The target is a Peptidase M15A C-terminal domain-containing protein from Synergistaceae, with this sequence: MADLRRFKCRCCGECRMDPRYLKLFDALEDRWGPLRVTSGYRCQRHNRAVGGVAHSLHTKGLAADVACVKARQPELGEMAKALGFNQVVLYPMRGFVHLGVKT

Its binding site is a patch of helical surface bordered by loops, a strand and the end of the chain. The binder is a 113-residue nanobody that starts as: EVQLVESGGGVVQPGGSLRLSCVASRITGPIEVMAWYRQTPGNQRDWLATIVSGFAPNYADSVKGRFTVSRDNAKNTVYLQMNSLRPEDTALYYCRDALGAYWGQGTLVTVSS

Structure prediction before any mutation:
């Protein structure tokens, strides 16, 4: 069972992660190894404060950003896509990967 | 344990279409994450598509627009519709229960004149 504390909104502490998303995230960690979540659930206020788009999957509990060095981001991204993450965005210069699912 | 059986492979001319099936048996509930892969001799298996209950399907760039994955939960079956086939699509095609890490035996697709 995933440790939900790492997904809490930094501004309000809410953690409205979709359970189906968390199942995929657990599967990714089983294959990849531990992932450090840098941004999980975001309430609307926090999402605006960090410059997130209005319909961000983070506000729906359907995305998380994870720390990943530039050199490993392509491998992580491909593994995530194969497990069913259908919104995968690499940020090589910022050192993280966005892992999201659209319904 | 879970068994996955692919079928529908065969020989087809370039530009043709095939529909592959993957039937799951010995399951206790719907398989939530099903994926298709293919393999050519001497190479690793390439991911093609994944279908997850409740989420939109996901495709590799090399097949997006030509291949469509779908499922029939009543039959515990996942399909791969392959259109506009090219010689480079020639491969052994596998389905996989991605969460349980189970593989099928494969079905051969040959695209040639």
């Amino acid at each position: 069972m995933a440790d939900l504390r790492r997904f809490k909104c930094r501004c309000c502490g809410e953690c409205r992660m979709d359970p189906r998303y968390l199942k995929l995230f657990d599967a990714l960690e089983d294959r990849w190894g531990p992932l450090r979540v840098t941004s999980g659930y975001r309430c609307q206020r926090h999402n605006r404060a960090v410059g997130g788009v209005a319909h961000s999957l983070h506000t729906k509990g359907l995305a998380a950003d994870v720390a990943c060095v530039k050199a490993r981001q392509p491998e992580l991204g491909e593994m995530a896509k194969a497990l069913g993450f259908n919104q995968v965005v690499l940020y090589p210069m910022r050192g993280f990967v966005h892992l999201g699912v659209k319904t | 344990e879970v068994q996955l059986v692919e079928s529908g492979g065969g020989v087809v001319q370039p530009g043709g279409s095939l529909r592959l099936s993957c039937v799951a048996s010995r399951i206790t509930g719907p398989i939530e994450v099903m994926a298709w892969y293919r393999q050519t001799p001497g190479n690793q298996r390439d991911w093609l598509a994944t279908i997850v209950s409740g989420f939109a399907p996901n495709y590799a760039d090399s097949v997006k627009g030509r291949f469509t994955v779908s499922r029939d939960n009543a039959k515990n079956t996942v399909y791969l519709q392959m259109n506009s086939l090219r010689p480079e699509d020639t491969a052994l095609y596998y389905c996989r229960d991605a969460l349980g890490a189970y593989w099928g035996q494969g079905t051969l697709v040959t695209v040639s004149s």

All structures here are predicted, and every gain or loss is computed from them rather than measured. Numbering runs sequentially along each chain and follows no antibody scheme.

In the starting model, CDR2 supplies most of the interface. Binder F55 lies against target R20, L24, L62, V101 and T103, while the backbone of binder A56 hydrogen-bonds to target N86 and K102. Binder T50 and N58 bond to the target backbone in the K81 to F85 stretch, where binder V52 and framework W47 also rest. From CDR1, E32 forms a salt bridge with target K23, and the CDR3 backbone at A98 and L99 bonds to target R31. Each variant is built on and compared with the parent, the best design so far.

The first variant, T50->Y + G54->E + A101->E, gives a large predicted loss. In the parent, T50 bonds to the backbone of target A82 and sits against G84, whereas binder G54 and A101 only graze the target. The variant cannot be placed reliably, so there are no new contacts to read. A tyrosine may be too bulky for the threonine's place, but any of the three swaps could contribute.

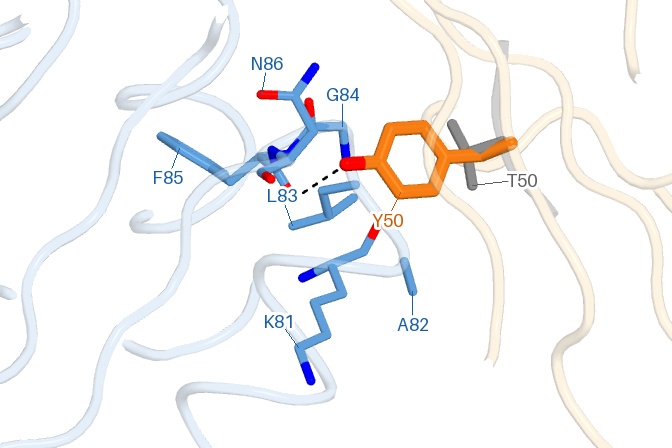
T50->Y beside target K81 to N86, with the old side chain in gray, the new one in orange and target residues in blue. Each close-up shows one of several predicted models, with close polar atoms joined by dashes; a bond that most other predictions lack is treated as absent in the text.

N58->W on its own also brings a large predicted loss. The asparagine bonds to the backbone of target K81 and F85 and leans on N86; with tryptophan, no dependable complex emerges. The likely reason is that a compact amide can both donate and accept hydrogen bonds at a spacing that a large indole cannot reproduce.

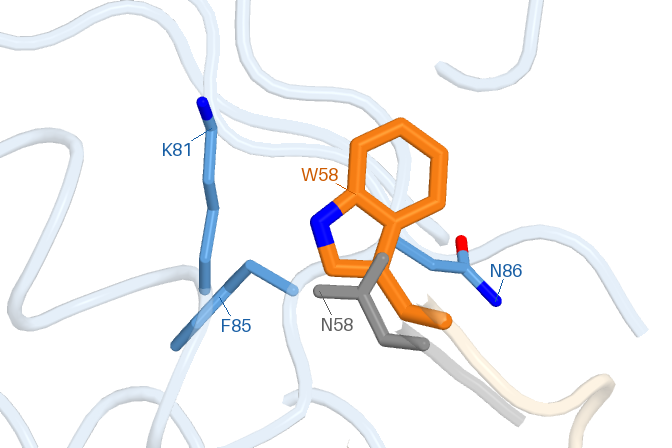
N58->W with target K81, F85 and N86.

With F55->L + A56->S + L99->F, the predicted loss is again large. Binder L55 still reaches target V101 and T103 but gives up R20, L24 and L62. Binder S56 keeps its backbone bonds and adds a hydrogen bond to the backbone of target T103, while binder F99 trades the bond to target R31 for packing against L24, A27 and L83. Those additions may fail to repay the missing ring at 55, though the swaps are not tested separately.

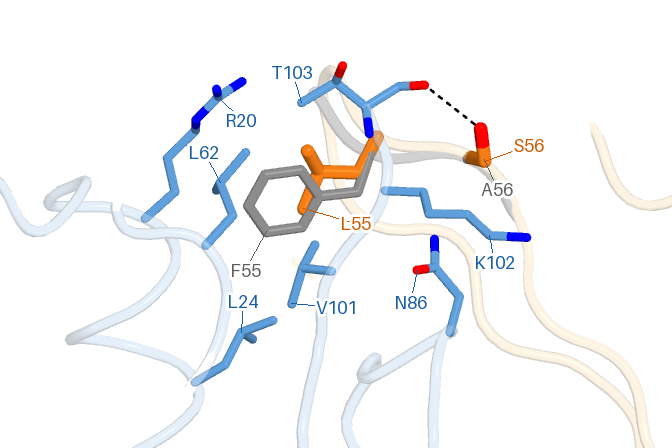
F55->L and A56->S among target R20, L24, L62, N86 and V101 to T103.

T50->I + F55->Y + L99->Y comes out as a large predicted loss. The model no longer settles on a binding arrangement, so neither tyrosine's contacts can be judged. Isoleucine is branched like threonine but lacks its hydroxyl, which makes the bond from binder T50 to the backbone of target A82 one plausible casualty.

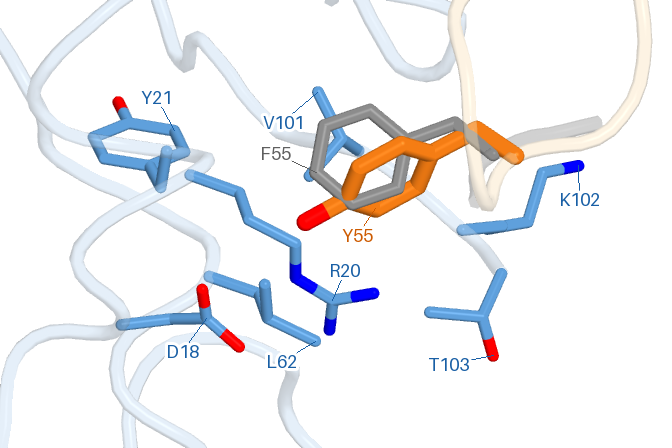
F55->Y, laid onto the parent's pose, near target D18, R20, Y21, L62 and V101 to T103.

For T50->Y + G54->Y + A56->Y, the result is a large predicted loss. Three small CDR2 residues become bulky aromatics, and the nanobody's position turns uncertain. Since the parent's T50 and A56 hold the loop close to the target backbone at A82 and K102, crowding is a reasonable guess.

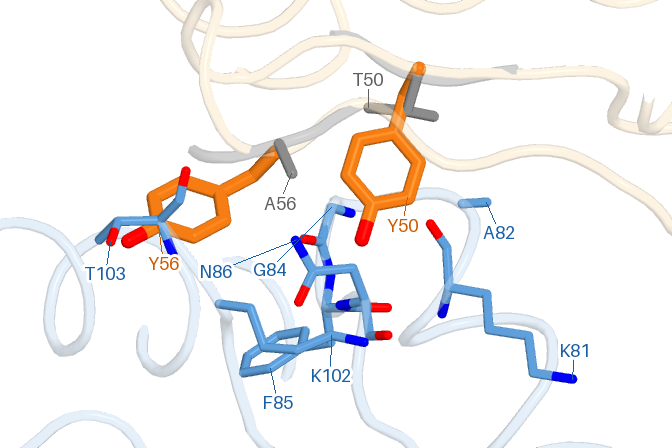
T50->Y and A56->Y, superposed on the parent's pose, with target A82, G84, N86, K102 and T103.

The single swap S53->E yields a predicted gain. Neither serine nor glutamate makes a persistent contact with the target in these models, so the contacts do not explain it. An extra negative charge might suit a site that carries R20 and K23, but that is only an inference. This variant becomes the parent, and E53 is carried forward.

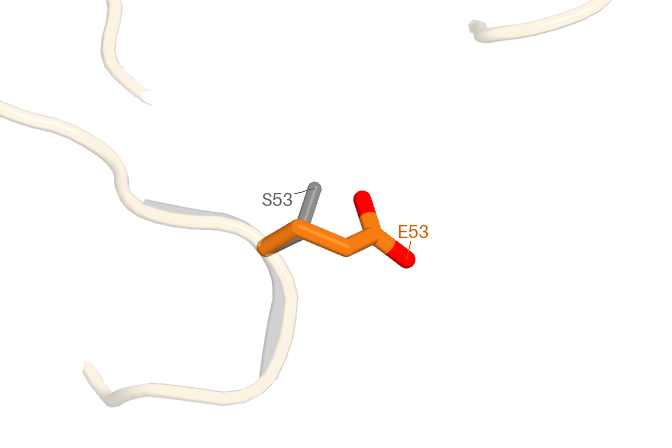
S53->E on the binder, with no target residue close enough to be drawn.

A35->S + G54->F + N58->D produces a predicted loss. Binder S35 gains a bond to the backbone of target A82, and binder F54 now rests on target R20. Binder D58 stays against target N86 but loses the backbone bonds to K81 and F85, as might be expected when an amide becomes a carboxylate that cannot donate. The neighbours adjust too: binder T50 picks up a bond to the target K81 backbone but leaves G84, and binder V52 leaves target L24. Position 58 is the natural suspect, although it is not isolated here.

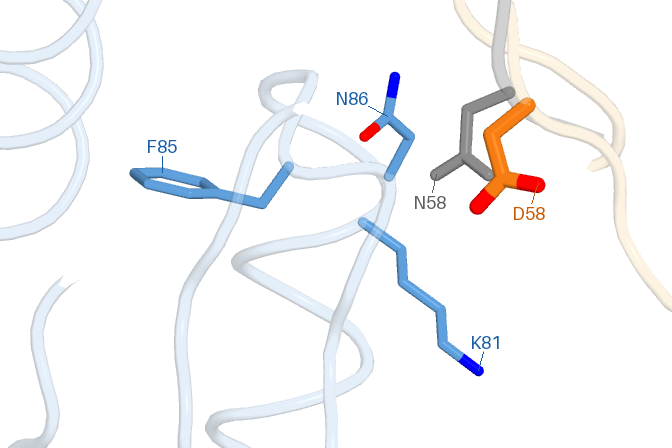
N58->D alongside target K81, F85 and N86.

Combining V33->L + G54->F + F55->M leads to a large predicted loss. Binder V33 and G54 lie at the margin of the parent's interface, while F55 is well surrounded by target side chains. Replacing that flat ring with a flexible methionine while enlarging its neighbour could unseat the loop, but there is no trustworthy complex in which to check.

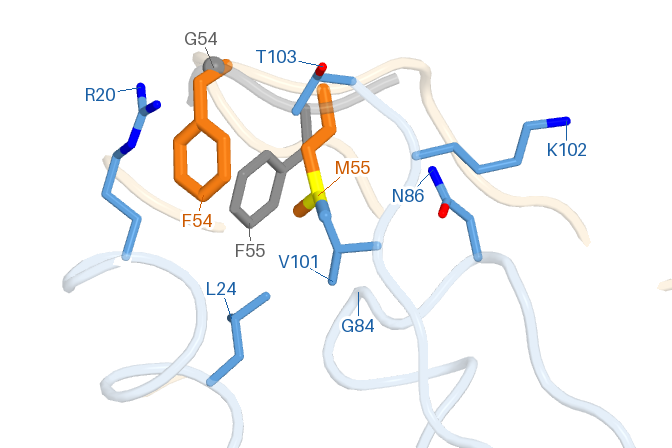
F55->M and G54->F with target R20, L24, G84, N86 and V101 to T103.

E32->Y + G54->E + N58->T registers a large predicted loss. Binder Y32 still touches target K23 but cannot keep the salt bridge, while binder E54 makes a new one with target R20. Binder T58 retains the target K81 backbone bond and the N86 contact but misses F85. Elsewhere, binder F55 comes away from target L62, and binder R96 ends up near target R31, positive against positive. The new salt bridge apparently does not cover these combined costs.

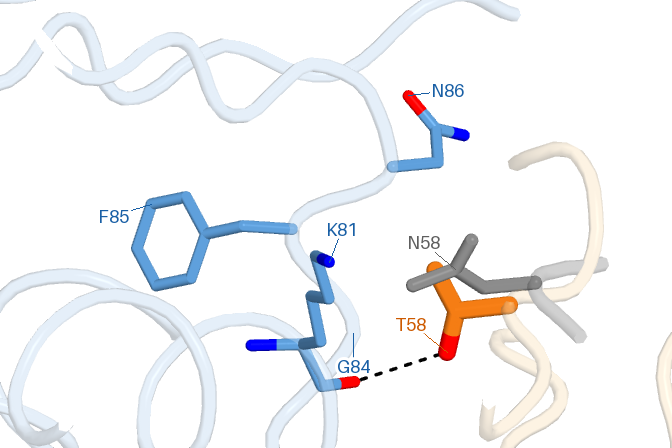
N58->T next to target K81, G84, F85 and N86.

F55->Y + A56->L + L99->W gives a predicted gain. Binder Y55 keeps a ring against target R20, V101 and T103, and although it lets go of L24 and L62, it now hydrogen-bonds to target D18 and the backbone of Y21. Binder L56 preserves both backbone bonds and adds side-chain packing on target K102 and T103. In CDR3, where the parent's leucine rests on target K23, W99 spreads across K23, L24 and A27, keeps the backbone bond to R31 and adds a bond to the backbone of L83.

Target R20 also becomes more engaged, gaining a salt bridge with binder E32, a backbone bond from E53 and contact with V52, which leaves target L24. Tyrosine and tryptophan each combine a broad ring with a hydrogen-bond donor, which plausibly suits a greasy surface with polar edges. The credit belongs to the set, especially as Y55 has already appeared in a losing combination. All three swaps join E53 in the new parent.

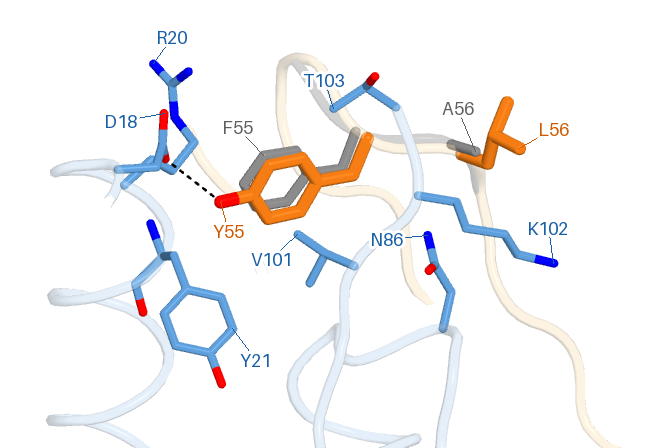
F55->Y and A56->L amid target D18, R20, Y21, N86 and V101 to T103.

On this parent, E32->D + R96->Y + G100->A causes a large predicted loss. Aspartate keeps the charge but is one carbon shorter, and both salt bridges, to target R20 and K23, disappear. Binder Y96 removes the like-charge pairing with target R31, but binder A100 loses the backbone bond that glycine makes to that arginine. The loosening extends further, separating binder V52, Y55 and W99 from target R20, D18 and L24, respectively. Reach seems to matter at 32, though the CDR3 swaps may share the blame.

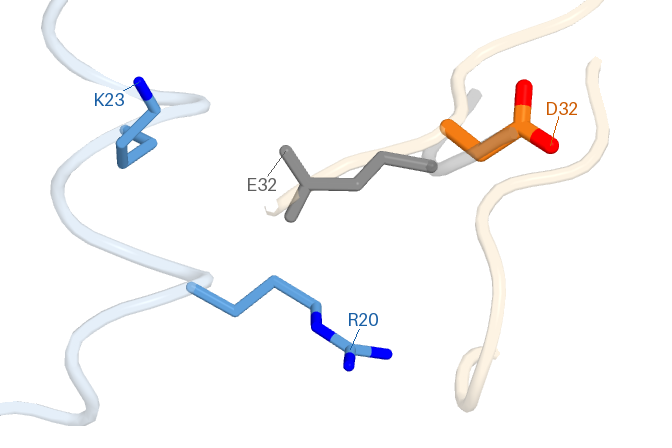
E32->D with target R20 and K23.

A35->K + R96->H + W99->A likewise ends in a large predicted loss. No reliable placement is found. Alanine removes the indole that covers target K23, L24 and A27, and lysine puts a long, charged chain where binder A35 just brushes target A82. Either could outweigh any relief from taking binder R96 away from target R31.

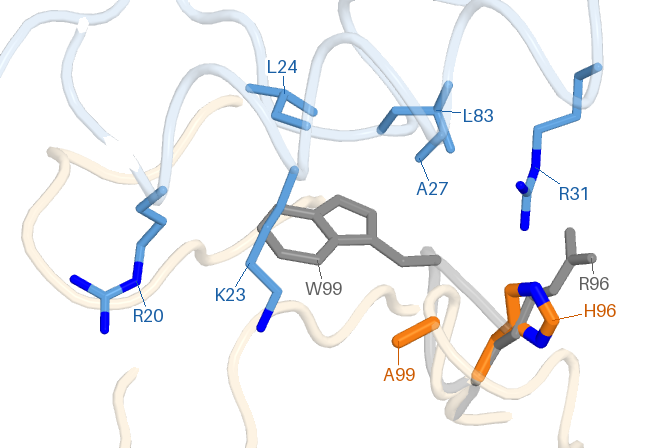
W99->A and R96->H, laid onto the parent's pose, with target R20, K23, L24, A27, R31 and L83.

The variant A35->S + E53->P + N58->D shows a large predicted loss. Its binding geometry is unresolved, but two of its swaps have already occurred together, when binder D58 lost the bonds to target K81 and F85. Proline now also removes the charge at 53 and constrains a piece of binder backbone that bonds to target R20, which may compound the damage.

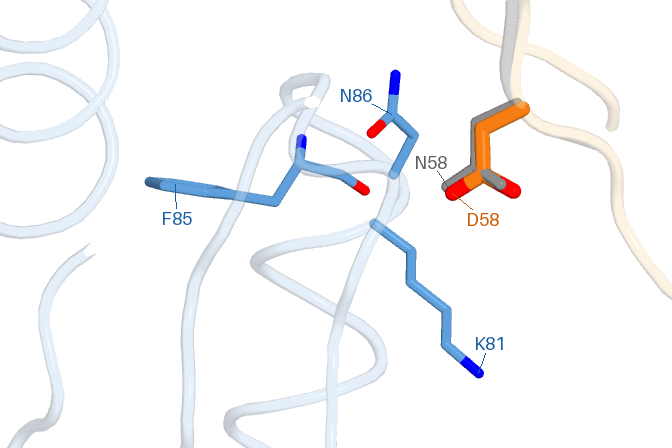
N58->D, overlaid on the parent's pose, beside target K81, F85 and N86.

P57->S alone is a predicted loss. Neither residue holds a lasting contact with the target, yet binder T50 loses its packing on target G84, binder V52 leaves target R20, and binder Y55 drops its bond to target D18. The proline probably works indirectly, stiffening CDR2 so that the residues around it line up with their partners.

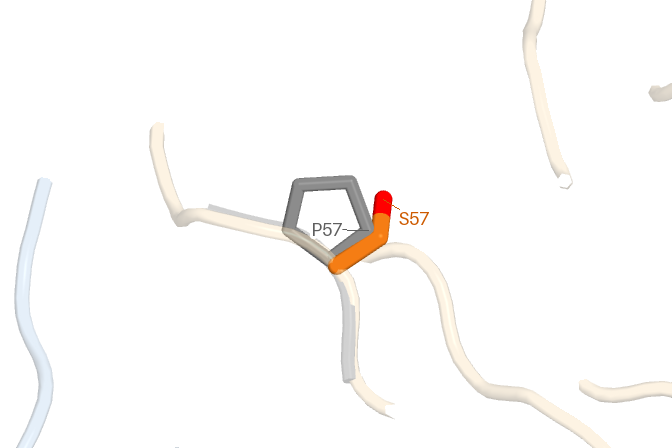
P57->S on the binder, with no target residue near enough to show.

With Y55->G + L56->D + N58->F comes a large predicted loss. The swaps remove the ring that lies on target R20, V101 and T103, put a charge in place of the leucine against K102, and discard the amide that bonds to K81 and F85. The complex cannot be modelled with confidence, presumably because so much of CDR2's grip goes at once.

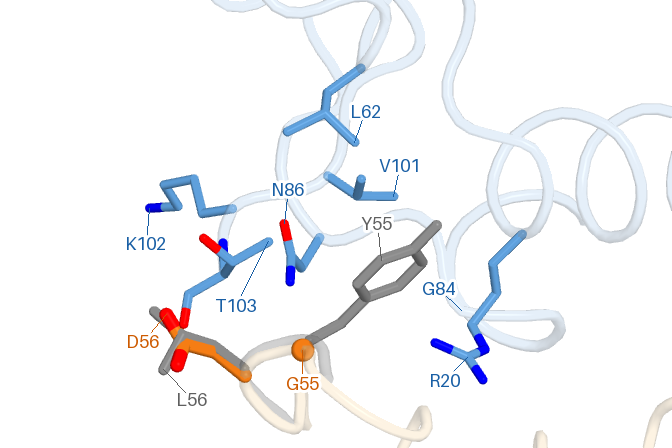
Y55->G and L56->D, placed on the parent's pose, near target R20, L62, G84, N86 and V101 to T103.

A101->S leaves predicted binding essentially unchanged. This binder position has no stable target contact as either alanine or serine, so the added hydroxyl appears to have little to act on. The parent keeps its alanine.

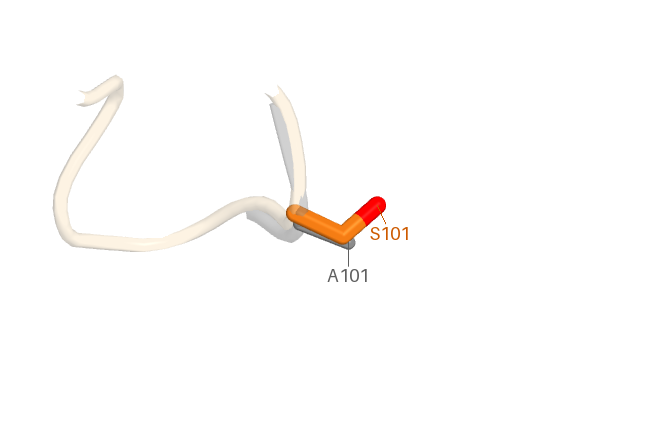
A101->S on the binder, with no target residue within drawing range.

The best design overall carries S53->E + F55->Y + A56->L + L99->W. It represents a predicted gain over the start, has a confidently modelled interface, and reads: EVQLVESGGGVVQPGGSLRLSCVASRITGPIEVMAWYRQTPGNQRDWLATIVEGYLPNYADSVKGRFTVSRDNAKNTVYLQMNSLRPEDTALYYCRDAWGAYWGQGTLVTVSS

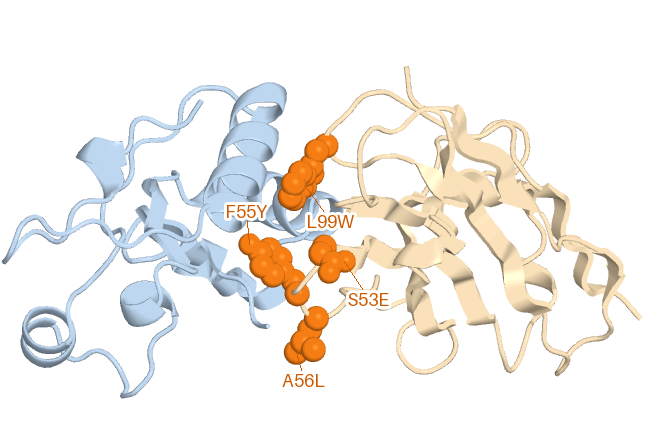
The whole final complex, with the target in pale blue, the binder in pale orange and the side chains that differ from the start as orange spheres.

Against this target, the predictions favor a CDR2 that meets exposed backbone with small polar side chains. The clearest case is binder N58, which bonds to target K81 and F85; T50 does a similar job at target A82, though it is only ever changed alongside other swaps. Between them, the models prefer proline at 57, apparently for loop shape, and glutamate at 53. As a group, they also favor tyrosine at 55 reaching target D18, leucine at 56 against the target's last two residues, and tryptophan at 99 across the helix bearing K23, L24 and A27. A full-length glutamate at binder 32 pairs with target R20 and K23, framework W47 covers target K81 and A82, and the CDR3 backbone from 98 to 100 holds target R31.

The predictions argue most directly against tryptophan at binder 58 and serine at 57. On the weaker evidence of combined swaps, they also discourage other replacements of N58, bulky or nonpolar residues at 50, enlarging G54, shortening E32, and stripping the rings from 55 or 99. In these models, a new contact tends to be a poor trade when the established ones are lost along the way.